This site on a Fido domain-containing protein from Bacilli poses a mixed chemical problem. It is mostly helical, with nonpolar side chains lying among acidic and basic ones, so a binder has to cover greasy surface without stranding charges away from water. The binder here is a nanobody.

Target sequence: MRYLTEPEIIMLNGLLIKKYSPMEPIGVVEPNSLNMSVELPKQVVFNQELYPSIPEKAGILYKNLVIKHCFANANKRTALASLGLFLKYNGWQLLAGNKDAEDFTVAIALDSNMALTTISNWIEKNSAMPKIR

Starting nanobody: QGQLVESGGGLVQPGGSLRLSCADAGSLANTVARAWYRQAPGKERELVARIFSFGYISYADFVKGRFTISRDNAKSTLYLQMNSLKPEDTAMYYCARIDSRNFDTPTYWGQGTRVTVSA

The predicted pose of the binder on its target:
């Protein structure tokens, strides 16, 4: 299991701002929220992982990066890029088209009551576990 | 572009039901969601229900299972089934499209259909 680190997510944020909105400020504005987002997928309670599957781990990382506003800019893009990178590190590949993934990210931002299971099910349905090259 | 046309409103007693319809003749390009909003006299417009392009549905808390949003993509029609209606549901009901690029404010509005719930 490989988790994303805060420096990796910060680097993704900076790259995405430079690529898509280069005049916007770069920075972490909520460092405690960023730390929480990185640590939640790793949580263990009573010797059991709180988020045991890859879709659940990816889902809680993705959700928090959308809703916690860790960065000055590009929070939604950073969340989606982080989702893709986390899945890739763990042998998965997100297959959703750019528009479909962007629309889903908007839905997370718009619905504060969206359940994690909705997000993890979407990830599972829209990803491949590469067993074949 | 295109017109959103609501229908199905009317006068109904408390506990009654209505089914609202919204015909949408326009292009749905860049539409992330379709929605029902309502506005009571002297109040701000508020979200009632929303259905996203990928099928996810969300409701305002006040709905509490009484309303059901649905769509018929072949007919480009959006529906709101309203059950267990209460006097506080009295409002003008609007159909809307939500643009993915400016989702804080719906891009297109219908003219509305009036729902009145009174004894």

All structures and outcomes below are computed predictions, not laboratory measurements. Numbering is sequential along each chain and follows no antibody scheme.

## Mutant 1: position 54

Introduced into the starting nanobody, leucine in place of Phe54 produces a loss in predicted binding. The CDR2 ring rests against target Asp103, Phe104 and Ala107, and with leucine the complex has no reliable pose. A smaller, branched side chain may cover this patch poorly.

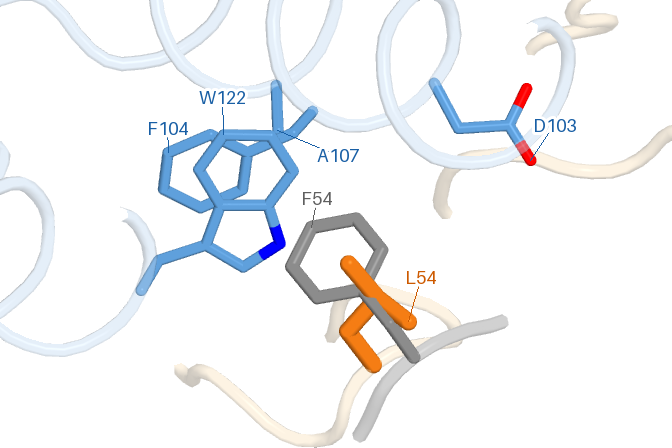
Leucine in place of Phe54 near target Asp103, Phe104 and Ala107, with the old side chain gray, the new one orange and target residues blue. Each close-up shows one of several predicted models, with close polar atoms joined by dashes; the description keeps to bonds found in a majority of the models.

## Mutant 2: position 52

The predicted outcome of arginine in place of Phe52 is weaker engagement. The phenylalanine lies on target Ala107 and Leu110, nonpolar partners that probably offer little to a charged group. The mutant cannot be placed with confidence.

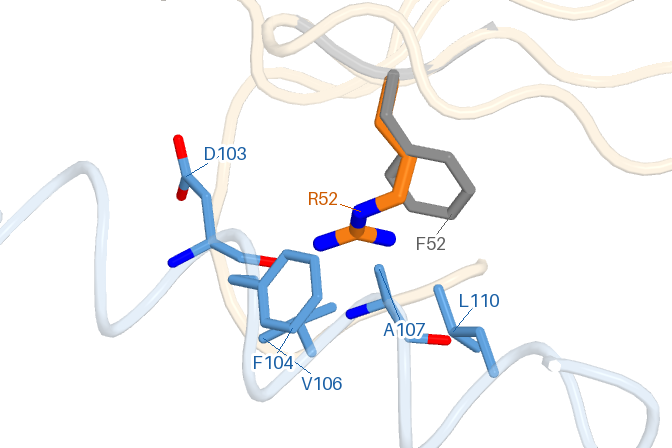
Arginine in place of Phe52, overlaid on the earlier pose near target Ala107 and Leu110.

## Mutant 3: position 54

With tryptophan in place of Phe54, modelled engagement is reduced. No dependable pose replaces the packing on target Asp103, Phe104 and Ala107. Since leucine also loses, the patch seems to select for phenylalanine's size and shape.

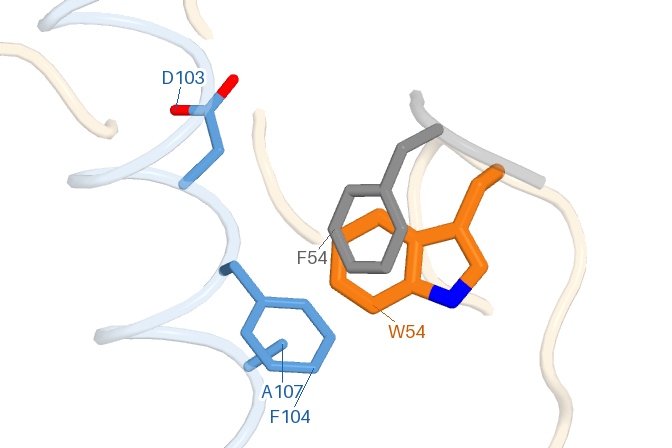
Tryptophan in place of Phe54, with target Asp103, Phe104 and Ala107.

## Mutant 4: position 53

For threonine in place of Ser53, predicted binding strength holds about level. Serine hydrogen-bonds to target Asp103, whereas threonine only grazes it, which suggests the bond is worth little. Serine stays.

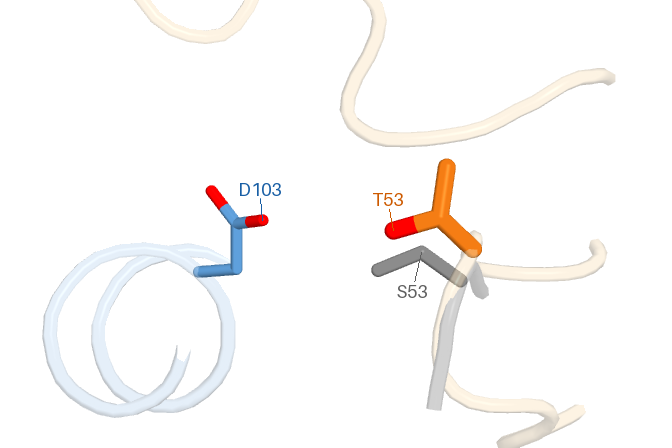
Threonine in place of Ser53, beside target Asp103.

## Mutant 5: position 100

Introduced into the starting design, lysine in place of Ser100 produces a gain in predicted binding. This CDR3 serine hardly reaches target Asp103 and Val106, while lysine forms salt bridges with target Glu102 and Asp103. These apparently outweigh repulsion from nearby target Lys99, and the edit is kept.

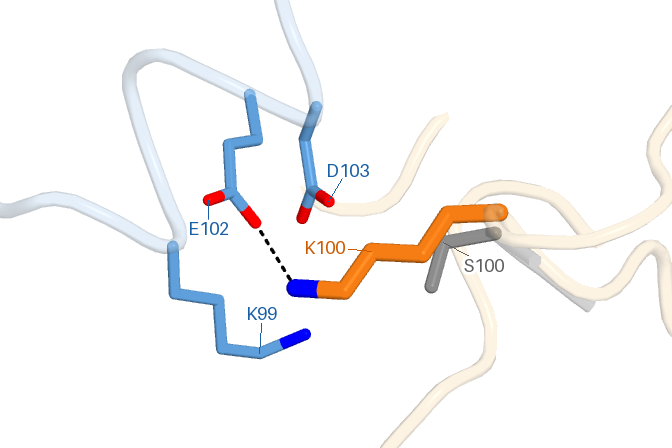
Lysine in place of Ser100, with target Lys99, Glu102 and Asp103.

## Mutant 6: position 102

The computed outcome of aspartate in place of Asn102 is a large improvement, and the edit is carried forward. Asparagine has no steady partner, but aspartate pairs with target Arg77, despite the like charge of target Glu102 close by.

Binder Lys100 also settles against target Glu102, Asp103 and Val106. Meanwhile binder Ser53 and Phe54 let go of target Asp103, and binder Phe103 leaves target Val106. The gain may reflect this wider shift as well as the salt bridge.

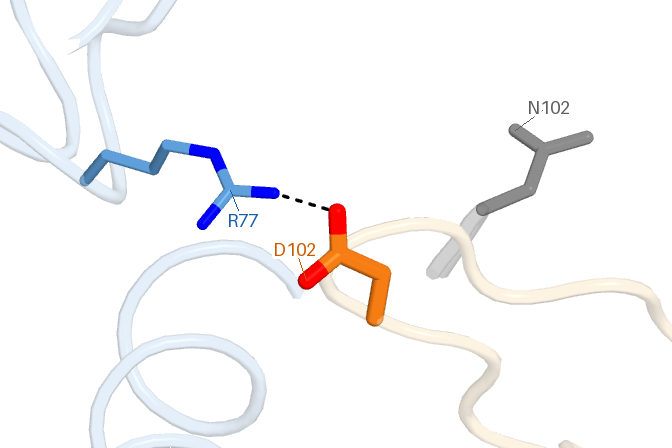
Aspartate in place of Asn102 near target Arg77, with the old binder overlaid on the new pose.

## Mutant 7: positions 100 and 106

With serine in place of Lys100 and lysine in place of Pro106, predicted engagement improves over the best design so far. Both edits are kept.

Position 100 gives up its salt bridges, still touches target Val106, and gains a backbone hydrogen bond to target Lys99. Binder Asp102 and Phe103 form backbone hydrogen bonds to target Glu102, and the Phe103 ring reaches target Leu80, while binder Thr105 leaves target Val106. Neither residue at binder position 106 makes steady contact. Replacing proline may let CDR3 rearrange, but this comparison cannot separate the edits.

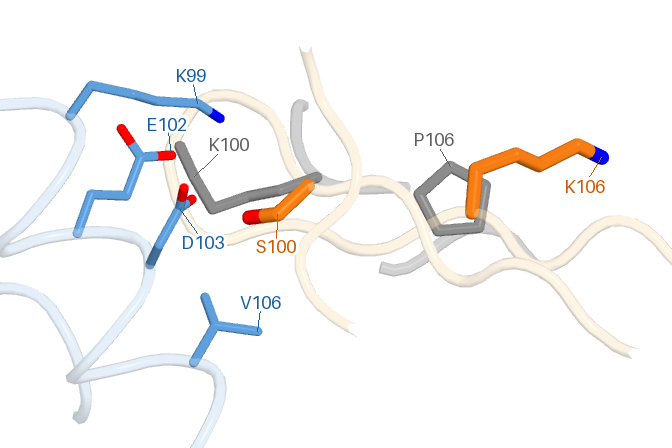
Serine in place of Lys100 and lysine in place of Pro106, with target Lys99, Glu102, Asp103 and Val106.

## Mutant 8: positions 52 and 56

For arginine in place of Phe52 plus phenylalanine in place of Tyr56, expected binding strength shrinks sharply. Binder Phe52 covers target Ala107, Leu110 and Asp111, and Tyr56 covers target Met114 and Thr118, but the mutant has no trustworthy pose. Arginine is the likelier culprit, given mutant 2, though the other edit may contribute.

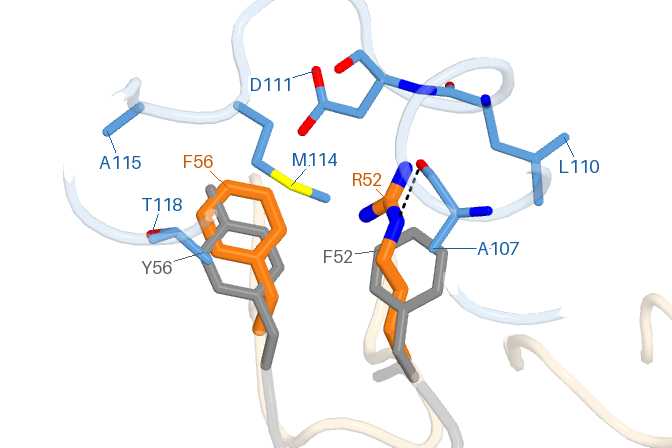
Arginine in place of Phe52 and phenylalanine in place of Tyr56, with target Ala107, Leu110, Met114 and Thr118.

## Mutant 9: position 102

Introduced into the best design so far, asparagine in place of Asp102 produces essentially no change in predicted binding, so aspartate stays. By now the contact here is a backbone hydrogen bond to target Glu102, which either residue supplies.

This mutant differs from the start only by Lys106, yet matches a much improved design. That points to a real, probably indirect, benefit from replacing Pro106 with lysine.

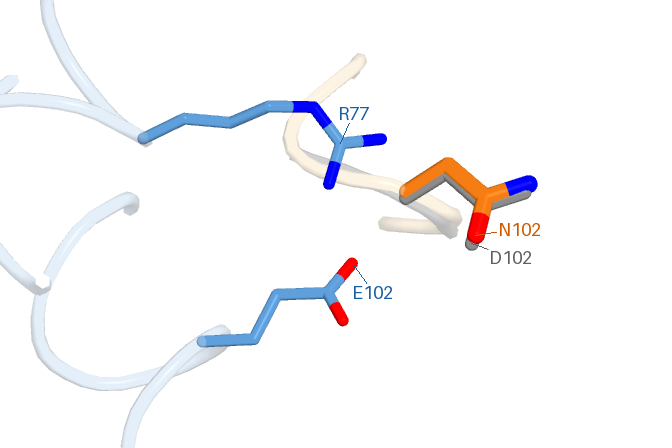
Asparagine in place of Asp102, with target Arg77 and Glu102.

## Mutant 10: position 32

The predicted outcome of phenylalanine in place of Val32 is no real change, and valine stays. The CDR1 ring extends valine's contacts with target Asp103 and Val106 to Ala107 and Leu110. Among other shifts, binder Ser100 gains hydrogen bonds to target Lys99 and Asp103, while binder Asp102 loses its backbone bond and Phe52 leaves target Asp111. Gains and losses may cancel.

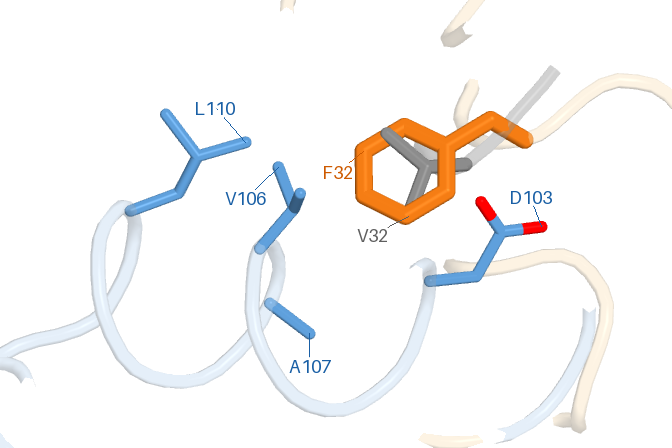
Phenylalanine in place of Val32, with target Asp103, Val106, Ala107 and Leu110.

## Mutant 11: position 101

With serine in place of Arg101, modelled engagement is comparable to the best design so far. Arginine only brushes target Lys99 and Glu102, and serine brushes just Lys99, so little seems at stake. The edit is not kept.

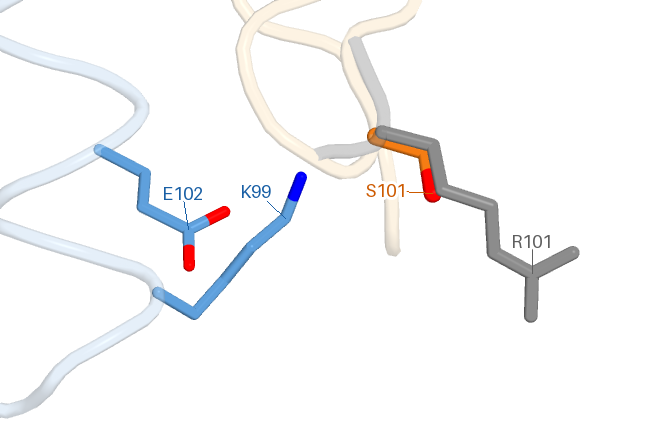
Serine in place of Arg101, with target Lys99 and Glu102.

## Mutant 12: position 103

For aspartate in place of Phe103, predicted binding strength falls steeply. The ring nestles among target Lys76, Arg77, Leu80, Glu102 and Thr105. Aspartate holds only Arg77, with a salt bridge, and the backbone hydrogen bonds from binder positions 100, 102 and 103 disappear. An ion pair apparently cannot replace a ring that seats the loop.

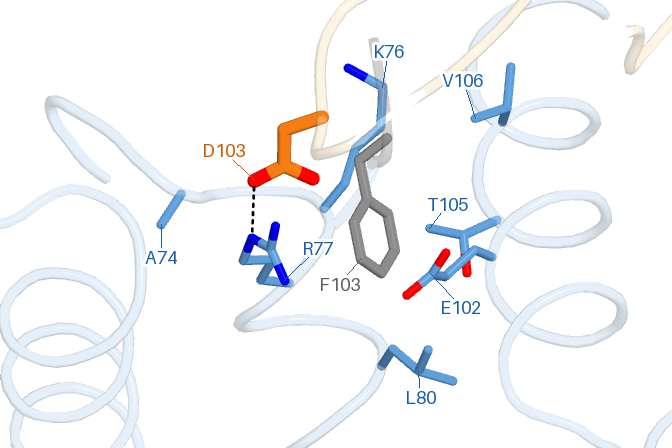
Aspartate in place of Phe103, with target Lys76, Arg77, Leu80, Glu102 and Thr105.

## Mutant 13: positions 52 and 56

Introduced together, leucine in place of Phe52 and arginine in place of Tyr56 produce a loss in computed binding. Leucine keeps target Ala107 but misses Leu110 and Asp111. Arginine pairs with target Asp111 and retains Met114 but not Thr118. Binder Arg50 also stops packing against target Leu110. Thinner nonpolar coverage is a plausible cause, though neither edit is tested alone.

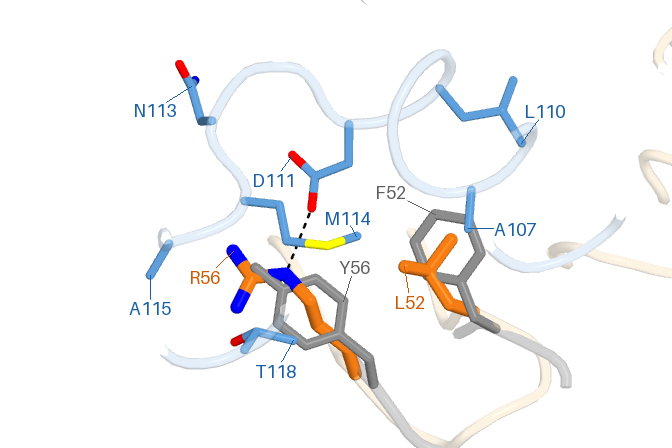
Leucine in place of Phe52 and arginine in place of Tyr56, with target Ala107, Leu110, Asp111 and Met114.

## Mutant 14: position 100

The expected outcome of threonine in place of Ser100 is about the same engagement, so serine stays. Threonine preserves serine's contacts and adds hydrogen bonds to target Lys99 and Asp103, while binder Val32 loses target Val106. The new bonds may do little more than replace bonds to water.

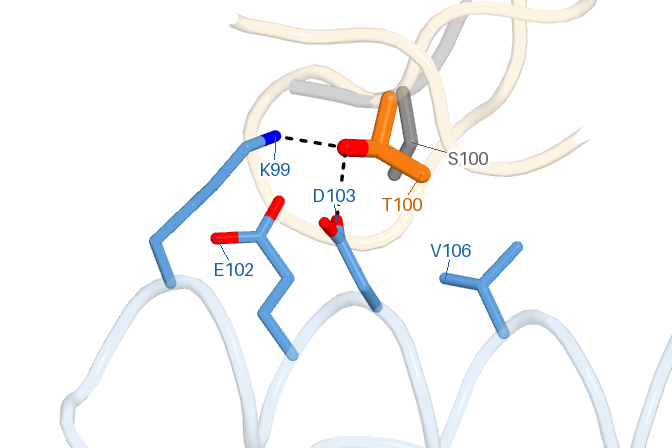
Threonine in place of Ser100, with target Lys99, Asp103 and Val106.

## Mutant 15: positions 52 and 100

With isoleucine in place of Phe52 and phenylalanine in place of Ser100, predicted engagement is greatly reduced. One edit removes the ring from target Ala107, Leu110 and Asp111, and the other adds bulk where serine meets target Lys99 and Val106. Either could hurt, and no credible pose emerges to distinguish them.

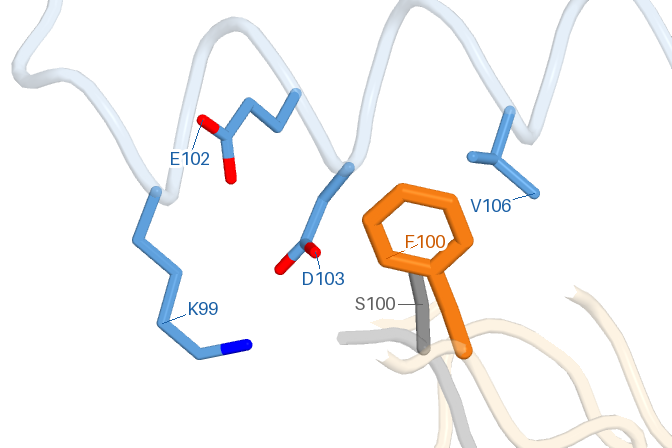
Phenylalanine in place of Ser100, with target Lys99, Glu102, Asp103 and Val106.

## Mutant 16: position 102

For glutamate in place of Asp102, predicted binding strength persists, and aspartate stays. The longer acid forms a salt bridge with target Arg77, but binder positions 102 and 103 lose their backbone bonds to target Glu102. It looks like an even trade.

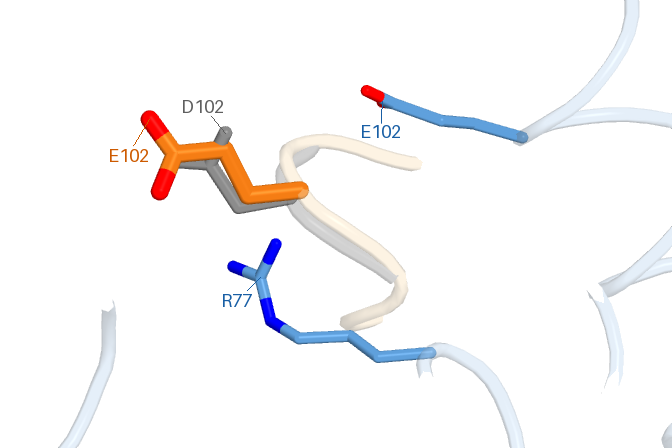
Glutamate in place of Asp102, with target Arg77 and Glu102.

## What this target wants

The best design overall is mutant 7, which differs from the start by aspartate in place of Asn102 and lysine in place of Pro106. It is predicted to bind far better, with a confidently modelled interface.

Final sequence: QGQLVESGGGLVQPGGSLRLSCADAGSLANTVARAWYRQAPGKERELVARIFSFGYISYADFVKGRFTISRDNAKSTLYLQMNSLKPEDTAMYYCARIDSRDFDTKTYWGQGTRVTVSA

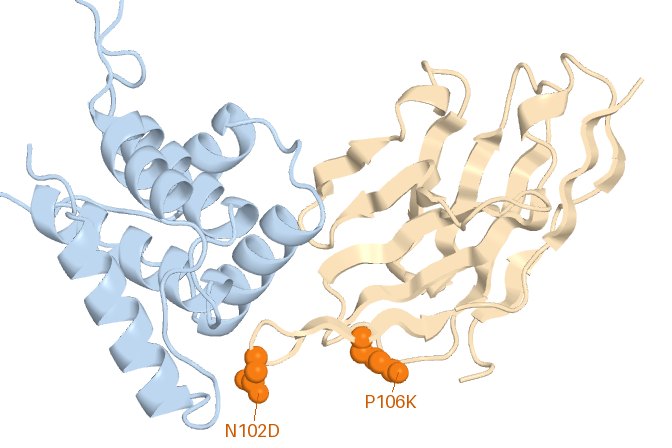
The whole final complex, with the target pale blue, the binder pale orange and its changed side chains, Asp102 and Lys106, as orange spheres.

The predictions favor an interface carried by aromatic rings. In CDR2, Phe52 covers target Ala107 and Leu110, Phe54 covers target Phe104 and Ala107, and Tyr56, never edited alone, lies on target Met114 and Thr118. Binder Val32 adds packing, and Arg50 hydrogen-bonds to the backbone of target Leu110.

In CDR3, they favor Phe103 against target Lys76, Arg77 and Leu80, backbone hydrogen bonds to target Lys99 and Glu102, and lysine over proline at binder position 106. In that setting, position 100 accepts serine or threonine, 101 arginine or serine, and 102 aspartate, asparagine or glutamate.

They argue against resizing Phe54 or putting a charge in place of Phe52 or Phe103. Once CDR3 is seated, extra salt bridges and side-chain hydrogen bonds bring no predicted gain.